Design review of a minibinder against ribosome maturation factor RimM

The target was ribosome maturation factor RimM from Desulfurobacteriaceae, possibly a single domain of it.

Target sequence: MKKKGIRAILERRKRKAFDHKDEVMIGKIVGVHGIKGEVKIKPESDIFEKQMEALDLIPVYRGTKREELCVEKLKPYKNLYIVKFKEINDRGEAEERVGGELWIDKNKQVELGEGEFYFSDLIGSKVFTDDGKEVGILKEILEQPAGHIFEVEKSDGSKILIPFISQFVKDVDIENKRIVVSLIEGME

Starting binder: MRIKAYDMTEEEARELARFLRQLLDEIEERIERQGMTREEGRRLINEEIRRRRERIEELRRARQ

The predicted pose of the binder on its target:
């Protein structure tokens, strides 16, 4: 069992080379399918299919290796997905990627998550900072050609304008009418 | 209608946030002192944001 302990130590050091700053995991390659390079992926996101369809290249990490793979075909299969990547063309190549993790840019995950919303689903939401402080209620959304701005009314009746960009709007929970923001000095 | 988040650099976001705070302060003062309605104020806010974006894009093209 000494061999297992040494191997685990070495693998932990290899994993430290990838800190995944500004990325989120959306799935894991858990097996192969057929002989033409298809893989089985367990999704780690409720919107996995949309995320995979929205991106040209998907970062895949395995051990100390990182590669970007192009999705050719994707279909649901039970609680998994069968995915064909352009770069993986036979069973042996697919087996080399088992254990691979799919990580995407957090900004793209915000865009790909429930990245599109209806005005009516957002208006009336309570707005909080990421440390839990209540900011106010989203009363209006100002439309712009290049984006939208949240008009939030504080409890004292004053207003704050928050651009709807990934740097400021960190989470949108439609079901609970809750929005989490990260504010910078000068916005309040 | 559907909307989605967009992205910008941290410096661009900071500059936009500062501009919006100043603009909102100016418009709210006019609402209080000049009888401007909230709807008129919102329209002016939208116009000023659009003008700022157009100036920034014009400057970027001139640098090219």
């Amino acid at each position: 069992m000494k061999k297992k302990g040494i191997r685990a130590i070495l693998e932990r050091r290899k994993r430290k080379a990838f800190d995944h700053k500004d990325e989120v995991m959306i799935g894991k390659i858990v097996g192969v399918h057929g002989i033409k390079g298809e893989v089985k992926i367990k999704p780690e996101s409720d919107i996995f299919e949309k995320q995979m369809e929205a991106l040209d290249l998907i970062p895949v990490y395995r051990g100390t290796k990182r590669e970007e793979l192009c999705v050719e075909k994707l279909k649901p299969y039970k609680n998994l997905y069968i995915v064909k990547f352009k770069e993986i063309n036979d069973r042996g190549e697919a087996e080399e990627r088992v254990g691979g993790e799919l990580w995407i840019d957090k900004n793209k995950q915000v865009e790909l998550g429930e990245g599109e919303f209806y005005f009516s689903d957002l208006i009336g939401s309570k707005v909080f900072t990421d440390d839990g402080k209540e900011v106010g209620i989203l009363k209006e959304i100002l439309e712009q050609p290049a984006g939208h701005i949240f008009e939030v009314e504080k409890s004292d009746g004053s207003k704050i304008l928050i651009p709807f960009i990934s740097q400021f709007v960190k989470d949108v929970d439609i079901e609970n009418k809750r929005i989490v923001v990260s504010l910078i000095e000068g916005m309040e | 209608m559907r909307i989605k988040a967009y992205d910008m650099t941290e410096e661009e976001a900071r500059e936009l946030a500062r501009f919006l705070r100043q603009l909102l302060d100016e418009i709210e003062e006019r609402i209080e002192r000049q009888g401007m309605t909230r709807e008129e104020g919102r329209r002016l806010i939208n116009e000023e944001i659009r003008r700022r974006r157009e100036r920034i894009e014009e400057l970027r093209r001139a640098r090219q």

All structures and binding outcomes here were computed, and none was checked by experiment.

Candidate 1. When A5→I was applied, predicted binding strengthened greatly over the starting design. Alanine, in the loop after the binder's strand, had touched only target F164 and I165. Isoleucine also reached G115, S166 and V169, and its backbone hydrogen-bonded to G115. The larger, branched side chain probably filled a partly hydrophobic site that alanine had left open. This became the best design so far.

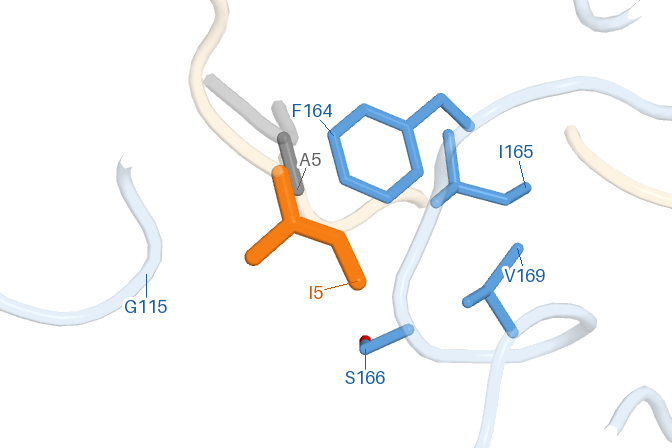
A5→I among target G115, F164, I165, S166 and V169, with the old side chain gray, the new one orange and target residues blue. Here and below, any dashes link polar atoms that lie close in one sampled model; a bond that most other predictions lack is treated as absent in the text.

Candidate 2. The R42→Y variant was predicted to associate less readily than the best design so far. Arginine, on the binder's second helix, had formed a salt bridge with target E151 and lain against L142. Tyrosine hydrogen-bonded to E151 but lost both the charge pairing and the L142 contact, suggesting that this acidic spot suited a positive side chain. R42 was kept.

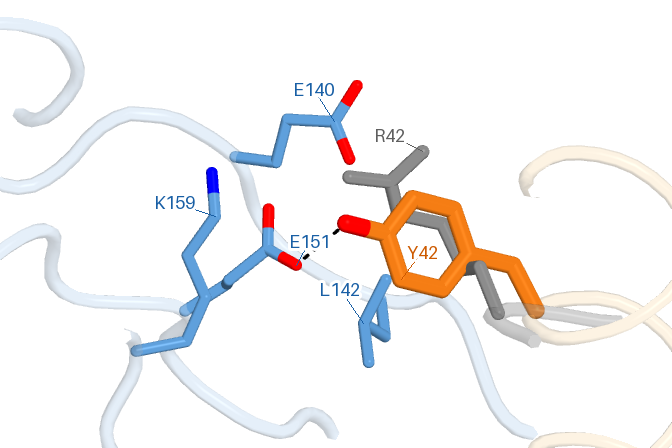
R42→Y beside target E140, L142, E151 and K159.

Candidate 3. M8→Q/E10→Y/A17→H left the binder's predicted hold much looser, and the complex could not be placed with confidence. Binder M8 had rested on target I165, E10 had only grazed Q167, and A17 on the first helix had nestled against F168, I184 and M187. Histidine may have been too large and polar for that hydrophobic patch, but the edits could not be judged separately. All were dropped.

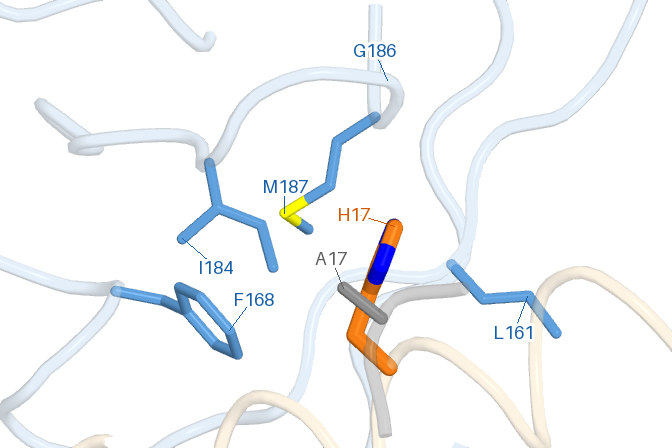
A17→H near target F168, I184 and M187.

Candidate 4. Where I3→N/I5→S/Y6→V was made, predicted affinity slipped. Binder I3 had paired its backbone with target F117 and sat among F119, L122, I141, H148 and F164; asparagine retained only H148 and F164. Serine at position 5 merely brushed S166, and V6 touched I165 but lacked the earlier backbone bonds to F164 and S166. Polar side chains at hydrophobic sites probably loosened the whole segment. The set was discarded.

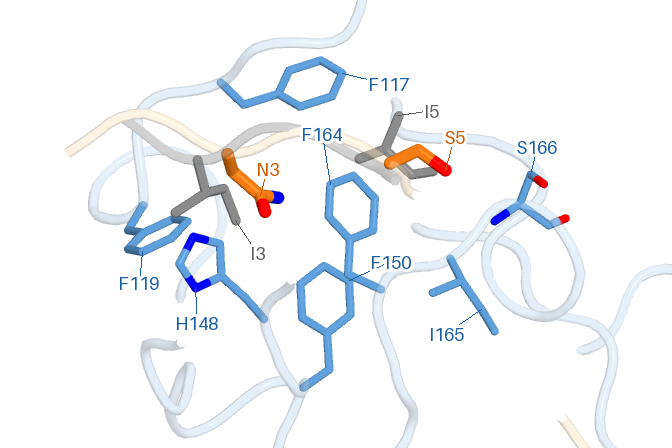
I3→N/I5→S with target F117, F119, H148, F164, I165 and S166.

Candidate 5. The D7→E/L20→A/I49→L variant was expected to bind less strongly. Glutamate in the binder's loop lost the hydrogen bond D7 had made to target S166, and leucine on the second helix lost the packing of I49 against Q144 and I149. Alanine at position 20 still met I149, L161 and P163, though with less hydrophobic surface to offer. Any of these could have mattered, and none was retained.

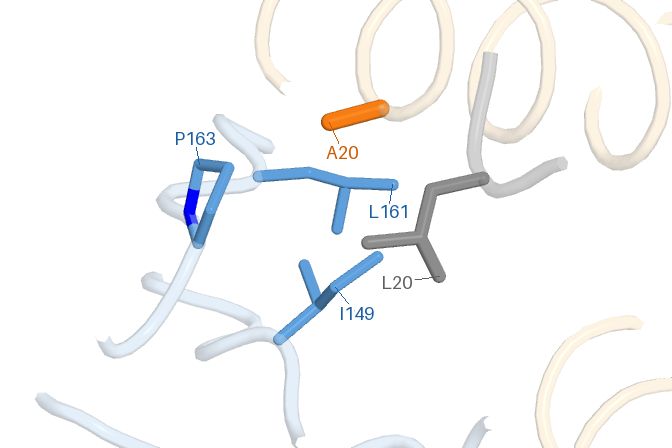
L20→A facing target I149, L161 and P163.

Candidate 6. Applied to this binder, I3→W/I5→T/R14→W was predicted to be highly detrimental. W3 found no lasting contact, T5 only skimmed target I165, and the binder's backbone bonds to F119, F117, G115 and S166 disappeared. W14 lay on I184 as arginine had, so the trouble seemed to lie near the N-terminus, where tryptophan may not have fitted and threonine offered less nonpolar bulk. The edits were set aside.

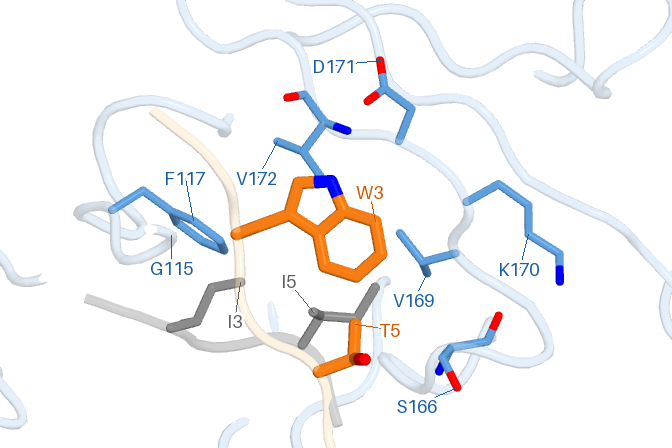
I3→W/I5→T near target G115, F117, S166 and V169.

Candidate 7. When R2→G was applied, predicted binding persisted about unchanged. The binder's strand gave up arginine's packing on target L112 and Y118, while the backbones of G2 and K4 gained hydrogen bonds to target D46. Either these compensated or the arginine side chain had contributed little. With no clear gain, R2 stayed.

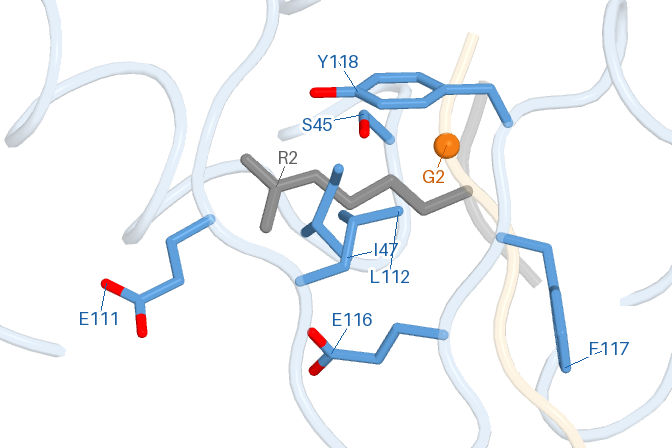
R2→G beside target L112, E116, F117 and Y118.

Candidate 8. The I3→A/I45→L variant was predicted to associate more readily. Alanine lost target L122 and I141 but preserved the backbone bond to F117 and the contacts with F119, H148 and F164. On the second helix, leucine settled onto L142 and L161, which isoleucine had scarcely reached, and binder N46 and R50 gained hydrogen bonds to target E143 and Q144. Closer seating of that helix was a plausible cause, although neither edit was tested alone. The pair became the best design so far.

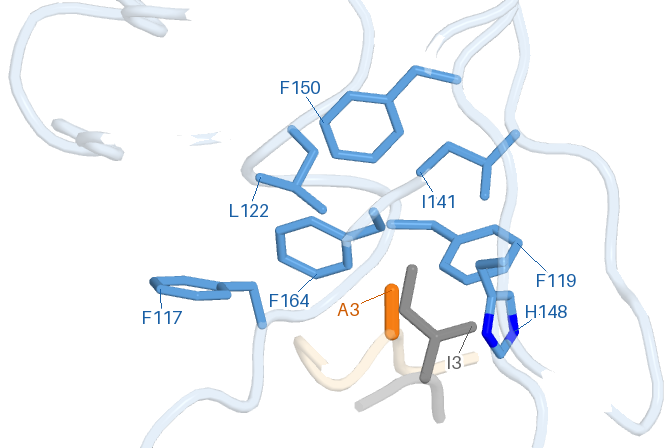
I3→A among target F117, F119, L122, I141, H148 and F164.

Candidate 9. M1→L/Y6→T/R50→T left the predicted hold looser. Binder L1 stayed on target F119 and also reached E53, V71, E72 and K73. T6 kept the backbone bonds to F164 and S166 without touching G147, and T50 still hydrogen-bonded to Q144 but no longer lay on P145. With gains alongside small losses, the contacts did not clearly explain the decline. The edits were not kept.

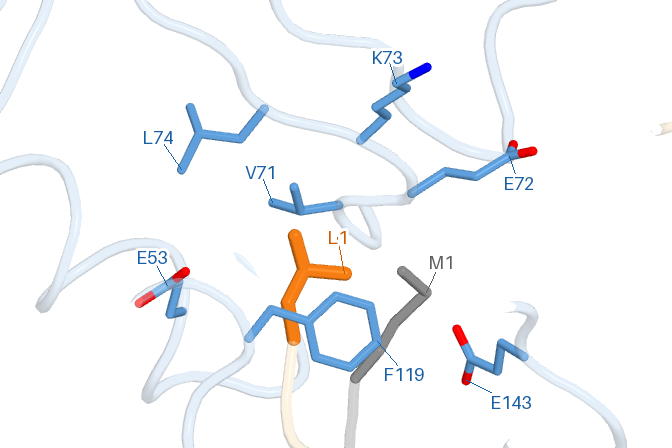
M1→L near target E53, V71, E72, K73 and F119.

Candidate 10. Where R2→Q/R50→E was made, predicted affinity fell sharply. Binder R2, here salt-bridged to target D46 and backbone-bonded to H148, gave way to a glutamine that hydrogen-bonded to S45. E50 lost the bond to Q144, and binder N46 lost its backbone-mediated bonds to E143 and Q144. Since glycine had earlier been tolerated at position 2, a negative charge near the loop bearing target E143 was the likelier problem. Both arginines were retained.

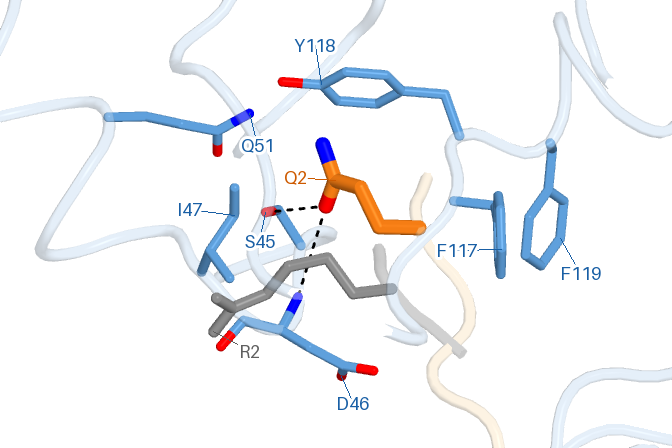
R2→Q beside target S45, D46, I47 and Y118.

Candidate 11. The A3→E/K4→E variant was expected to bind far less strongly. Binder A3 had faced target F119, H148 and F164, and K4 had lain against E116. Neither glutamate held a contact, and backbone pairing with F117 and F119 vanished. One charge probably met a largely nonpolar pocket while the other was repelled by E116. Both edits were rejected.

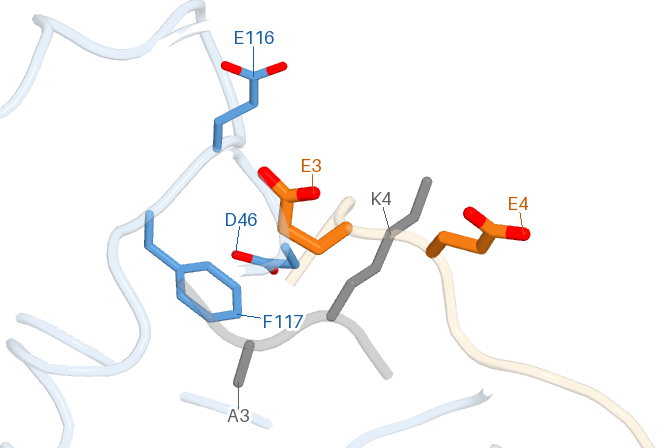
A3→E/K4→E near target D46, E116 and F117.

Candidate 12. Applied to this binder, I5→L/E28→W was predicted to be strongly detrimental. Leucine kept most of isoleucine's contacts but missed target V169. Binder E28 had been only marginally in touch with target K159, and tryptophan found no stable partner. Side-chain shape at position 5 or the lost negative charge may have mattered, but such modest contact changes did not account for so large a drop. Neither edit was kept.

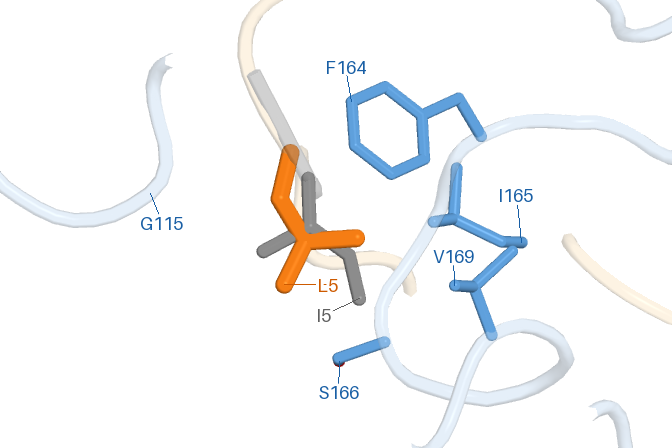
I5→L among target G115, F164, I165, S166 and V169.

Candidate 13. When I5→L/A17→M/I49→A was applied, predicted binding weakened greatly, and no reliable bound arrangement emerged. Methionine may have crowded target F168, I184 and M187, where alanine had fitted, while shortening binder I49 removed bulk that had covered Q144 and I149. Leucine at position 5 again featured in a large decline, though again with other edits. The set was dropped.

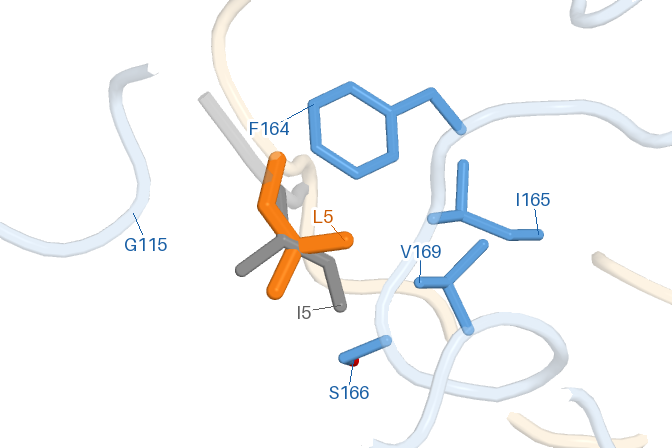
I5→L with target G115, F164, I165, S166 and V169.

Candidate 14. The M1→G/Y6→V/R53→Q variant was predicted to associate more readily. G1 kept the backbone bond to target F119, and V6 kept those to F164 and S166, so the larger side chains appeared dispensable. On the second helix, R53 had hardly reached A146, whereas the shorter glutamine packed against it and hydrogen-bonded to the G147 backbone. That may have driven the gain, though it was not isolated. The set became the best design so far.

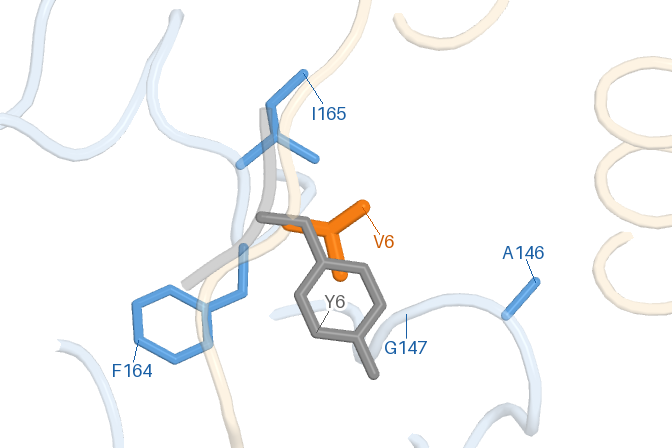
Y6→V beside target A146, G147, F164 and I165.

Candidate 15. I49→V left the predicted hold much as it was. Valine on the binder's second helix maintained the packing on target Q144 and I149 and also touched L142. A slightly smaller branched hydrophobe seemed to serve this site equally well, and I49 remained.

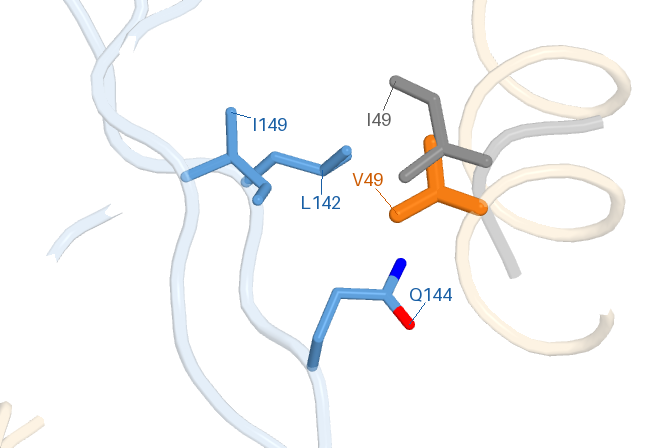
I49→V against target L142, Q144 and I149.

Candidate 16. Where A3→I/L24→N was made, predicted affinity dropped steeply. Isoleucine reached further than alanine, to target I141 and F150. Asparagine on the first helix hydrogen-bonded to the K159 backbone but put a polar group against L161, where leucine had packed. Binder R21 and Q53 also lost their bonds to target K159 and G147. Because earlier designs had accommodated I3, the edit at position 24 was the stronger suspect. Neither was carried forward.

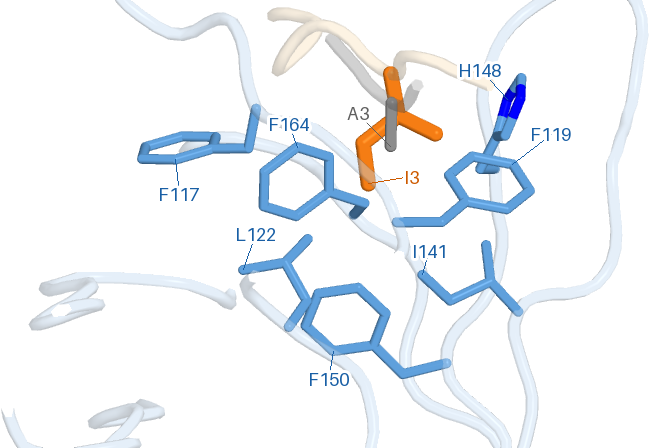
A3→I among target F117, F119, I141, H148, F150 and F164.

Candidate 17. The A13→Q variant was expected to bind far less strongly. Glutamine on the first helix touched target Q167 and F168 just as alanine had, but binder A17 moved off F168 toward I184, and I5 lost its packing on G115. The longer, polar side chain probably wedged the helix out of a close fit. A13 was kept.

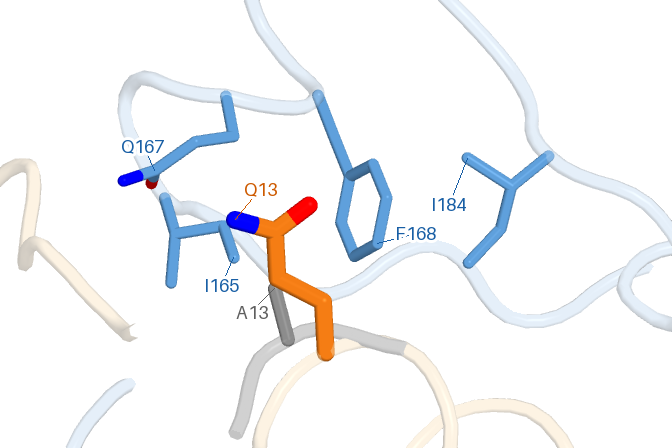
A13→Q near target I165, Q167, F168 and I184.

Candidate 18. Applied to this binder, R2→P/K4→E was predicted to be severely detrimental. R2 had been salt-bridged to target E116 and backbone-bonded to H148, and K4 had rested on E116. Neither replacement stayed in contact, and binder G1 lost its bond to F119. Proline, which lacks a backbone NH, probably disturbed the strand, while glutamate again faced a like charge. Both edits were discarded.

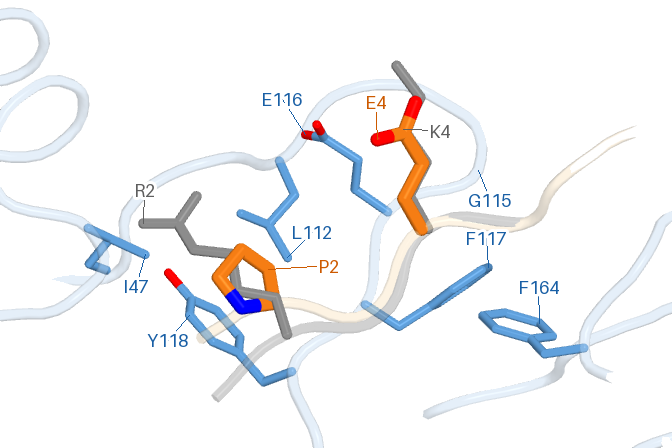
R2→P/K4→E near target L112, E116, F117 and Y118.

The best design overall was candidate 14, which carried M1→G/I3→A/A5→I/Y6→V/I45→L/R53→Q. It had a confidently modelled interface and was predicted to bind far better than the start.

Final binder: GRAKIVDMTEEEARELARFLRQLLDEIEERIERQGMTREEGRRLLNEEIRRRQERIEELRRARQ

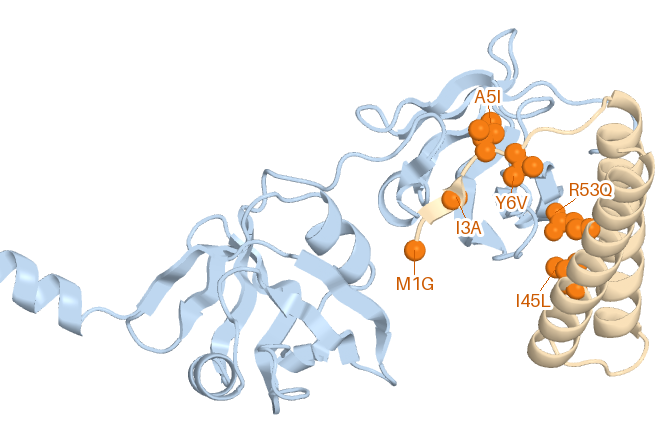
The whole final complex, with the target pale blue, the binder pale orange and side chains that differ from the start as orange spheres.

The predictions favored an extended binder N-terminus whose backbone paired with target F119, F117, G115, F164 and S166. Isoleucine at binder position 5 gave the clearest single gain. Position 3 accommodated alanine or isoleucine, and positions 1, 2 and 6 did not need large side chains. Designs with polar residues at positions 3 or 5, tryptophan at 3, leucine at 5, proline at 2 or glutamate at 4 fared worse, though always with other edits present.

On the binder's first helix, the predictions favored alanine at 13 and, less certainly, at 17, close against target F168, with leucines at 20 and 24 covering the surface around L161. On the second, they favored arginine at 42 for target E151, leucine at 45 on L142 and L161, isoleucine or valine at 49 on I149, and hydrogen bonding from N46, R50 and Q53 to the loop from Q144 to G147. The main things to avoid appeared to be extra bulk against target F168, polar groups on the hydrophobic patches, and negative charge near target E116 or E143.